# Side-chain changes in a minibinder against a Falsiroseomonas lasso peptide biosynthesis protein

The binder covered a surface built mostly from loops, where an exposed tryptophan and a proline lay alongside arginines and a threonine-bearing stretch, with a helical phenylalanine at one edge. This surface belonged to the target, a lasso peptide biosynthesis protein from Falsiroseomonas, shown here as a sequence that may be one domain of it. All structures and effects on binding came from computation, not measurement.

Target sequence: MILAQARRFLETVWPEWHAERGRPLPAIPSTGTCGRSACFLQRVLAEAGQEARIRHGWFLAPGRPPARHAWVESTGLILDLTADQFGAPPLLGCPAPDARYRPGTDTADPSFQAARAVAVAAIWPRWQAATFLQSGGHPPG

Starting binder, 67 residues: MTLKEKLIKVYEELGIPVREEYIAGEKSLKNLRERAGLDEEFKEKLIKVLEKYPDEEFKKLIKELKS

The two are predicted to dock like this:
């Protein structure tokens, strides 16, 4: 259930991230958050002892232009908490490779690449507190 | 006109938002190259738009896209 827990937590974060960027909240709040959200999920998995890496590239669907995207790959699975921005399920896990996911490069400015880890670090204590309460008061860790 | 200014014009003509994640120069060209490899219609439109602006980096990209 850690993926569903991470998704629910991110849903509380996305309005804040859009506000930080001076953006109105989109109709689908995950829109434009895939880089930071993938970075968060990778850390959640790593802290739980699960090897995971962030992938960058493109989300592909028939009849739609390719869209820049980021997701996590772990243990042969694609794990994606922000594909609903493209009309896919909000919590998507599937075997790699998958035709919807085309690996490419991270074309973001280096300053924006670095900012993802900073943004995740800023919300991390709140994540730890949320998991502490859900675990009946045991410290995360 | 600088490369950054030309790229902004190219993005505008293609209907692509100029996002803070994309920097002028190499990153922007790489983004366009990757998308053109995935979308033939976009590739054709991109070549036509790039040809409007004299620039050595655009010439290199056009040559690559036509190869």
């Amino acid at each position: 259930m850690i993926l569903a827990q991470a998704r629910r937590f991110l849903e509380t974060v996305w309005p804040e991230w859009h506000a930080e960027r001076g953006r109105p909240l989109p109709a689908i709040p995950s829109t434009g958050t895939c880089g930071r959200s993938a970075c968060f999920l990778q850390r959640v998995l790593a802290e739980a002892g699960q090897e995971a890496r962030i992938r960058h590239g493109w989300f592909l669907a028939p009849g739609r232009p390719p869209a820049r995207h980021a997701w996590v790959e772990s243990t042969g699975l694609i794990l994606d908490l922000t594909a609903d921005q493209f009309g896919a399920p909000p919590l998507l896990g599937c075997p790699a490779p998958d035709a919807r996911y085309r690996p490419g490069t991270d074309t973001a400015d280096p300053s924006f690449q670095a900012a993802r880890a900073v943004a995740v670090a800023a919300i991390w204590p709140r994540w730890q507190a949320a998991t502490f309460l859900q675990s009946g008061g045991h410290p995360p860790g | 006109m600088t490369l950054k200014e030309k790229l902004i014009k190219v993005y505008e003509e293609l209907g692509i938002p100029v996002r803070e994640e994309y920097i002028a120069g190499e990153k922007s060209l790489k983004n366009l190259r990757e998308r053109a490899g995935l979308d033939e219609e976009f590739k054709e439109k991109l070549i036509k738009v790039l040809e409007k602006y004299p620039d050595e980096e655009f010439k290199k990209l056009i040559k690559e896209l036509k190869s």

The binder's second helix ran across target W58, P66, R68 and T105 to T107, while the loop before it reached target R23, D109 and F112. Each round altered the template, meaning the best design so far, and was judged against it. Changed positions always refer to the binder.

## Round 1

Three changes, E to K at position 20, E to Q at position 34 and L to R at position 38, sent computed binding sharply down. Binder E20 and E34 had formed salt bridges with target R23 and R68, and binder L38 had rested on target W58, P66 and R102. The variant had no reliable pose, plausibly because it traded acids for positive charge beside arginines.

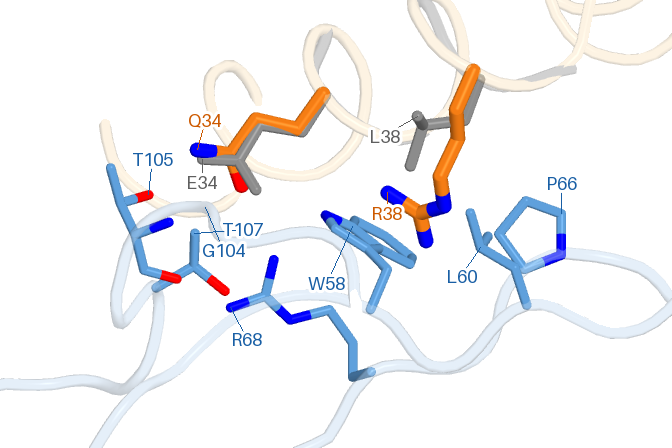
E to Q at position 34 and L to R at position 38 overlaid on the earlier pose near target W58, P66 and R68, with old side chains gray, new ones orange and target residues blue. Here and below, any dashes link polar atoms that lie close in one sampled model; the text counts only contacts that most of the models share.

## Round 2

With K to M at position 27, computed binding was essentially unchanged. Methionine kept the lysine's packing on target T107 but gave up its hydrogen bond to the backbone of target D106, which therefore seemed dispensable. The template was retained.

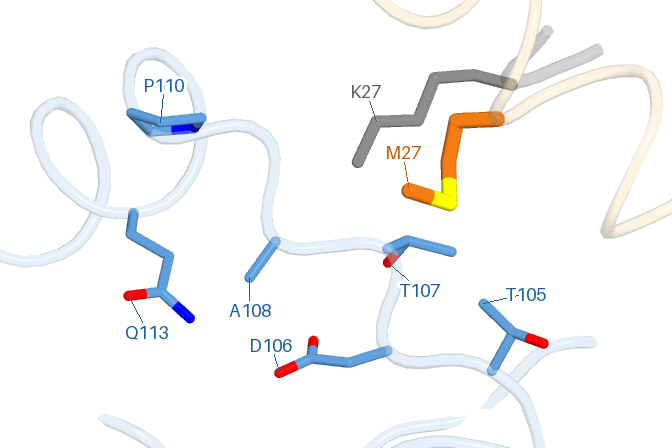
K to M at position 27, near target D106 and T107.

## Round 3

A variant with K to D at position 30, N to Y at position 31 and L to E at position 38 underperformed badly in silico. Binder K30 and N31 had lain against target T107, and binder L38 against target W58. No dependable pose emerged. A charge in place of leucine may have suited the tryptophan poorly, though no change was isolated.

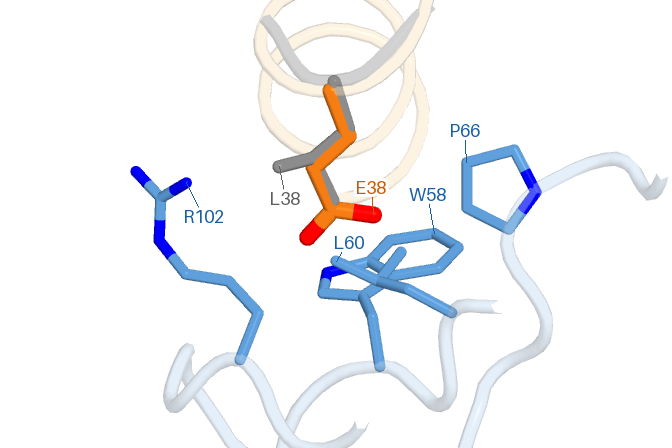
L to E at position 38, overlaid on the earlier pose near target W58, P66 and R102.

## Round 4

Computed binding fell steeply after E to R at position 20 and R to Y at position 35. The first replaced the acid paired with target R23 by a like charge; the second replaced a side chain resting on target W58. The complex could not be modelled with confidence, leaving the tyrosine's own effect unknown.

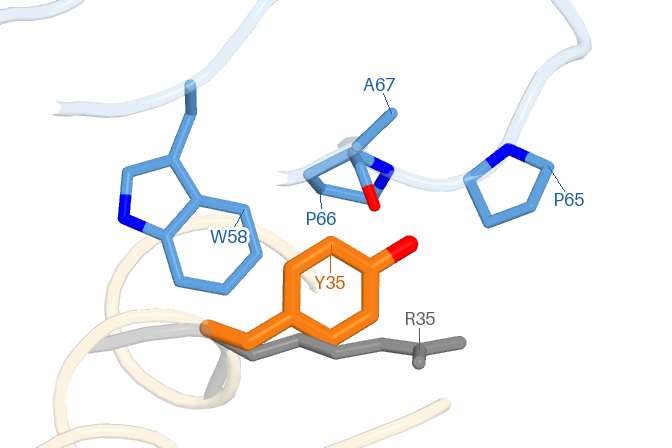
R to Y at position 35, overlaid on the earlier pose near target W58 and P66.

## Round 5

R to F at position 35 outperformed the template by a wide margin in silico. Arginine had touched target W58, whereas phenylalanine packed on both W58 and P66. Binder I16 and N31 also settled onto that tryptophan, and binder Y22 onto target T107. An uncharged ring probably complemented the flat, nonpolar faces of tryptophan and proline better. This variant became the template.

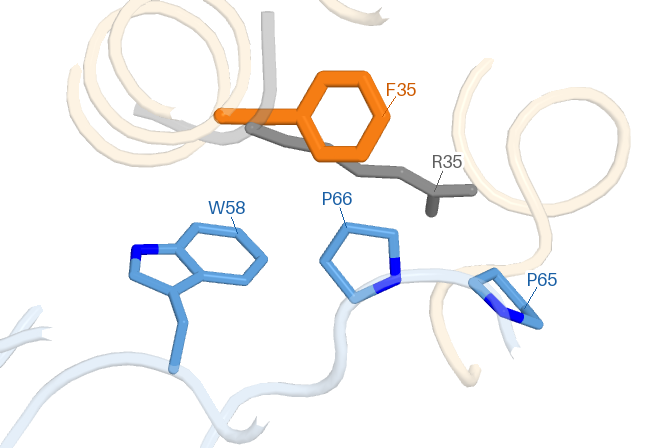
R to F at position 35, beside target W58, P65 and P66.

## Round 6

After N to E at position 31, computed binding dropped sharply. The asparagine had packed on target W58 and hydrogen-bonded to target R68 and T107. An acid might have been expected to suit the arginine, but no credible pose was found, and the contacts did not explain why.

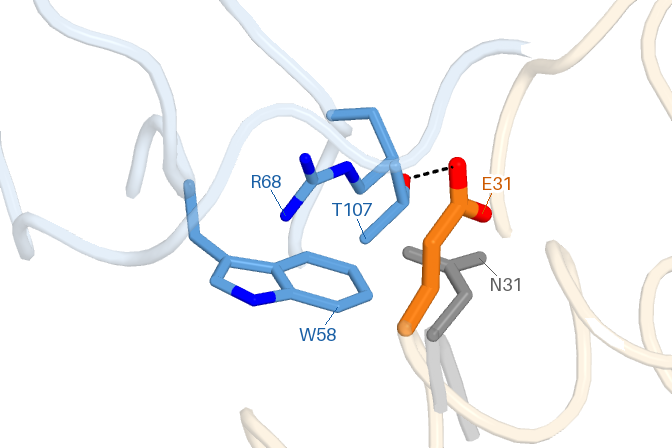
N to E at position 31, near target W58, R68 and T107.

## Round 7

Pairing L to A at position 14 with E to P at position 34 lowered computed binding greatly. Binder L14 had only grazed target P65, but binder E34 had hydrogen-bonded to target W58 and T105 and formed a salt bridge with target R68. Proline could supply none of these side-chain bonds and tends to break helices, a likely reason that no firm pose remained.

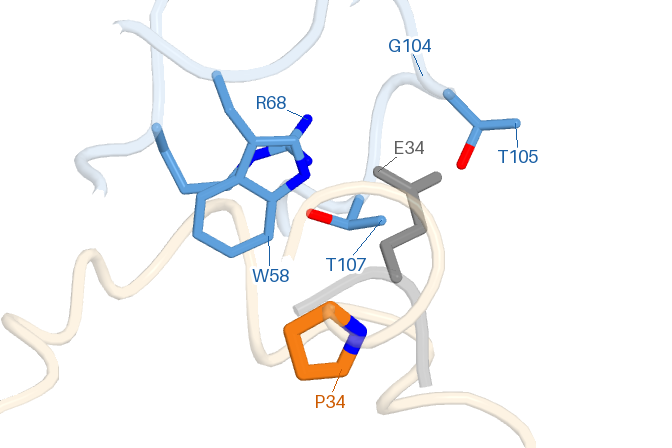
E to P at position 34, overlaid on the earlier pose near target W58, R68 and T105.

## Round 8

The combination of Y to R at position 22, N to R at position 31 and K to E at position 52 strongly underperformed in silico. Binder Y22 and N31 had both contacted target R68, while binder K52 had no lasting contact. The pose became uncertain, perhaps because the new arginines repelled the target's.

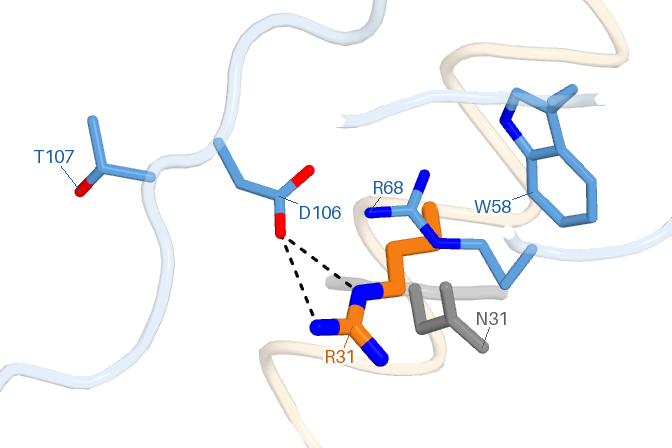
N to R at position 31, near target W58, R68 and T107.

## Round 9

K to N at position 27 and F to T at position 35 together brought computed binding far down. Binder N27 hydrogen-bonded to the backbone of target T107 instead of D106. Binder T35 still touched target P66 and hydrogen-bonded to target W58, but binder I16 and N31 no longer packed on that tryptophan. The small polar side chain apparently could not replace the ring, although the changes were not separated.

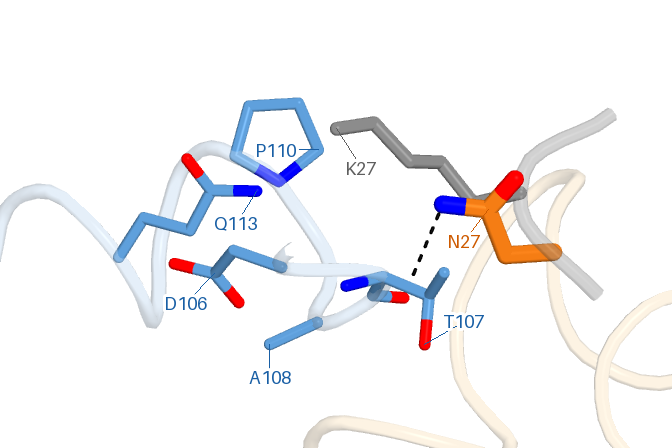
K to N at position 27, near target D106, T107 and A108.

## Round 10

A design carrying E to H at position 20, F to Y at position 35 and F to W at position 42 underperformed in silico. Both new aromatic residues at 35 and 42 kept their predecessors' partners, target W58 and P66 for the tyrosine and P66 for the tryptophan. Binder H20, however, lost the glutamate's contact with target F112, binder E21 lost its backbone hydrogen bond to target D109, and binder R19 approached the like-charged target R21. The cost may thus have arisen in the loop.

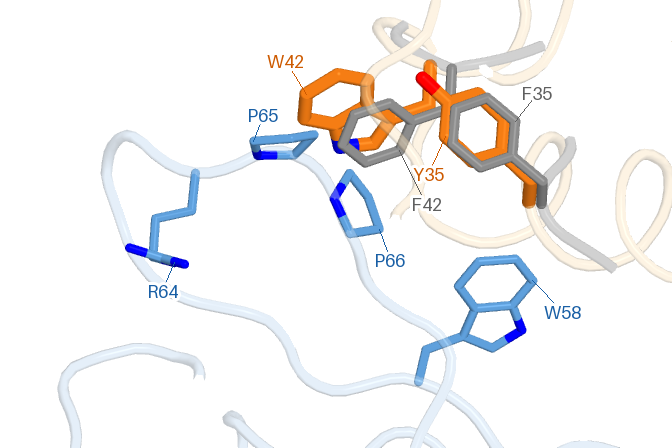
F to Y at position 35 and F to W at position 42, near target W58, P65 and P66.

## Round 11

Y to R at position 22, made alone, caused a large fall in computed binding. Tyrosine had packed on target R68, T107 and A108, whereas arginine merely brushed target F112. Binder E21 also lost its hold on target D109 and F112, suggesting that this template's loop relied on the tyrosine for its placement.

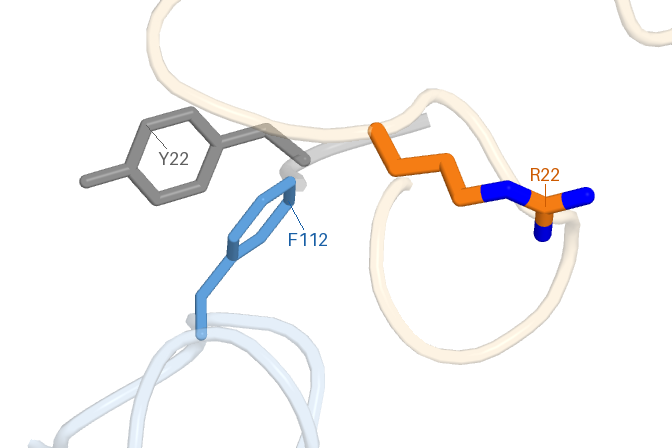
Y to R at position 22 near target F112, with the old binder overlaid on the new pose.

## Round 12

Computed binding went far down with E to D at position 21. The glutamate had packed on target A108 and F112 and shared a backbone hydrogen bond with target D109. Aspartate kept the charge but gave no trustworthy pose, so side-chain length or backbone preference may have mattered.

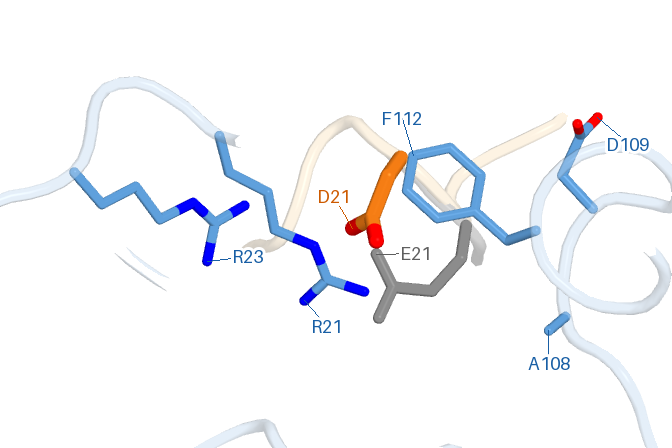
E to D at position 21, overlaid on the earlier pose near target A108, D109 and F112.

## Round 13

Combining K to M at position 27 with N to E at position 31 raised computed binding. Binder M27 packed on target T107, while binder E31 kept the asparagine's packing and its hydrogen bond to T107 and formed a salt bridge with target R68. The loop rearranged: binder E21 left target D109 to pair with target R23, and binder P17 met target A67.

Separately, the methionine had been neutral in the starting design and the glutamate very harmful in this template. One possibility is that binder K27, a helical turn away, had diverted the acid from its target partner. Both changes were carried forward.

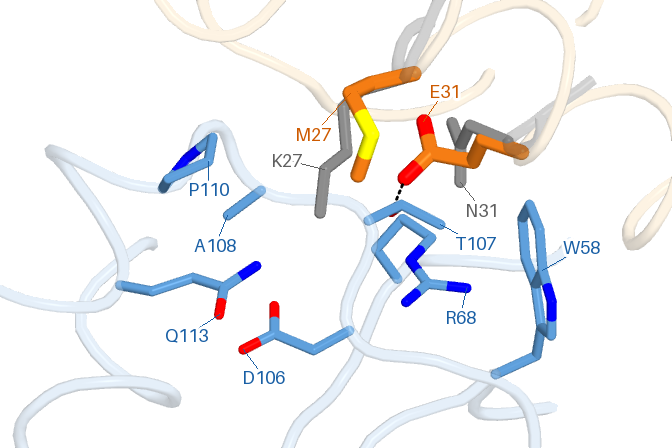
N to E at position 31 and K to M at position 27, near target W58, R68 and T107.

## Round 14

I to M at position 16, R to D at position 19 and Y to D at position 22 jointly underperformed by a large margin in silico. Binder I16 had packed on target W58, and binder Y22 now lay on target F112 and hydrogen-bonded to target R21. Acids looked suited to target R21 and R23, which flanked binder R19, yet no convincing pose resulted. Lost packing may have outweighed any gain from charge.

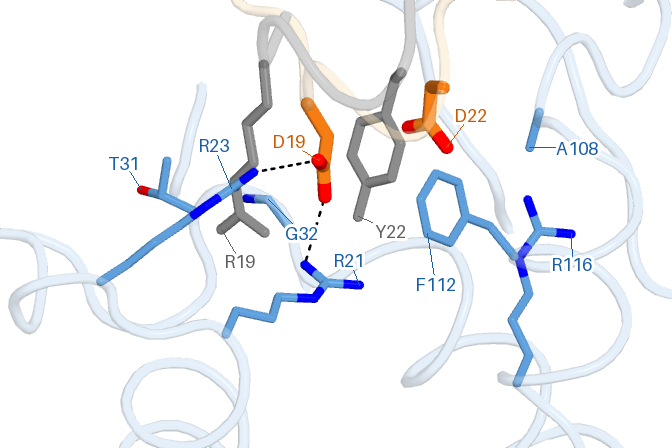
R to D at position 19 and Y to D at position 22, near target R21, R23 and F112.

## Round 15

With P to Y at position 17, R to W at position 19 and M to Q at position 27, computed binding declined steeply. The pose shifted, with binder Y17 and W19 leaving target A67 and R23 for the region around target G32, and binder Q27 bonding to the backbone of target A108. Binder E21 exchanged target R23 for R21, and binder E31 lost its hydrogen bond to target T107. The bulky rings may have drawn the binder out of a better position.

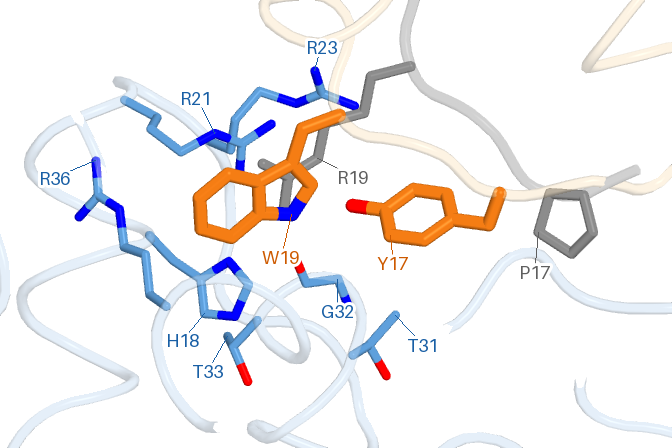
R to W at position 19 and P to Y at position 17, near target H18, R21, G32 and R36.

## Round 16

Introducing M to R at position 27 and E to R at position 31 cut computed binding severely. Binder M27 had packed on target T107, and binder E31 had paired with target R68. No pose could be assigned confidently, consistent with turning that salt bridge into a repulsion.

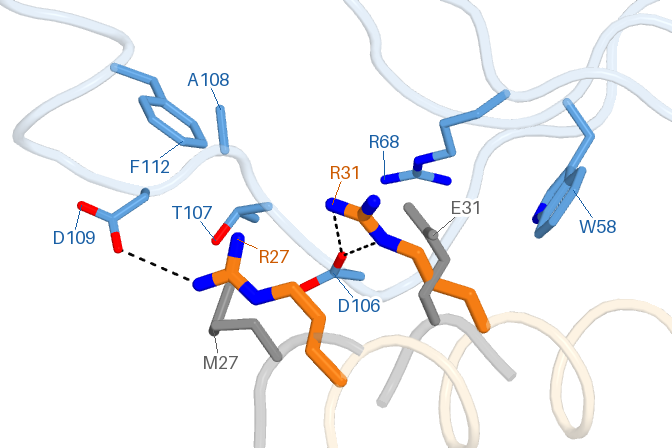
E to R at position 31 and M to R at position 27, near target R68 and T107.

## Round 17

Y to R at position 22, A to S at position 24 and E to P at position 56 together outperformed the template in silico. Binder R22 kept the tyrosine's packing on target F112, although a hydrogen bond to target R21 gave way to like charges in proximity. Binder S24 hydrogen-bonded to target D109, where alanine had made no steady contact, and position 56 stayed off the interface.

The arginine may have been tolerated here, unlike in round 11, because position 22 had already moved away from target R68. The serine was a plausible but unproven source of the gain. All three changes entered the template.

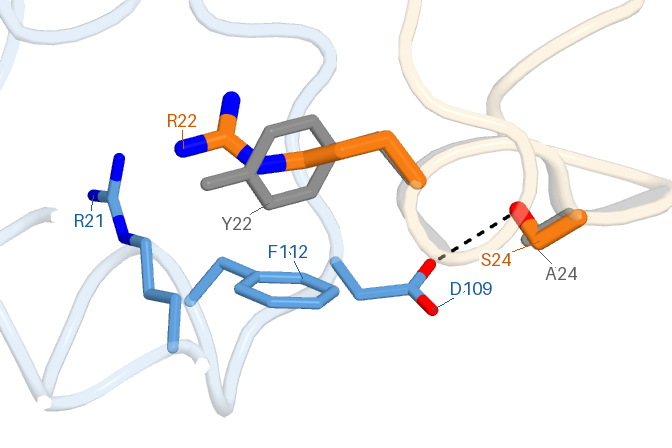
Y to R at position 22 and A to S at position 24, near target R21, D109 and F112.

## Round 18

E to K at position 12 left computed binding about level. Neither side chain, in the binder's first helix, made lasting contact with the target, and the change was not kept.

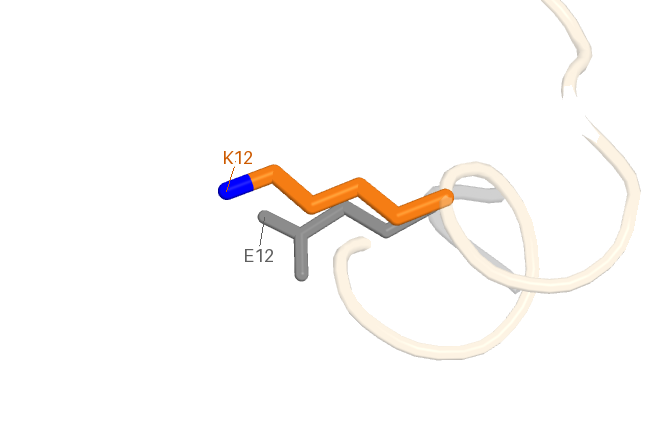
E to K at position 12, with no target residue close enough to be drawn.

## Final design and the target's preferences

The best design came from round 17. It far outperformed the starting binder in silico, with a confidently predicted interface, and differed at positions 22, 24, 27, 31, 35 and 56.

Final sequence: MTLKEKLIKVYEELGIPVREERISGEMSLKELREFAGLDEEFKEKLIKVLEKYPDPEFKKLIKELKS

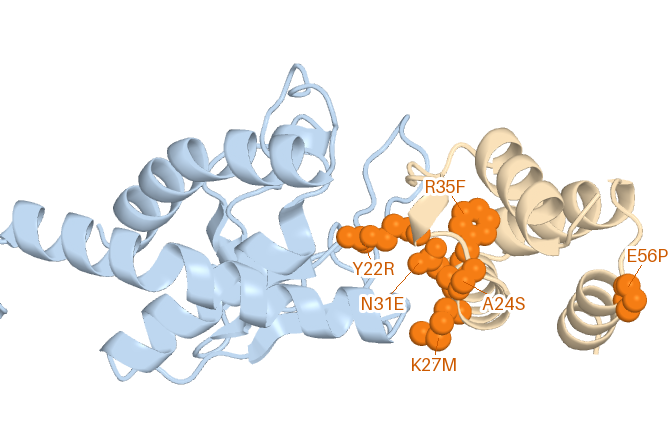
The final complex, with the target pale blue, the binder pale orange and side chains differing from the start as orange spheres.

The predictions favored a nonpolar cover over target W58 and P66, provided by binder I16, F35, L38 and F42. Phenylalanine at position 35 was the only change that improved computed binding on its own. Beside this patch they favored binder acids at positions 31 and 34 facing target R68, though E31 helped only when accompanied by M27 against target T107. In the binder's loop, the preferred arrangement had E21 reaching target R23, a large side chain at position 22 on target F112, and a small hydrogen-bond donor at position 24 for target D109.

The predictions disfavored shortening binder E21 and, with less certainty because the changes came in groups, positive charge at position 31, replacing E34, a small polar residue at 35, charge at 38 and bulky rings at 17 and 19. Charge matching alone was an unreliable guide, since the same change at position 22 or 31 could lower or accompany a rise in computed binding depending on the surrounding residues.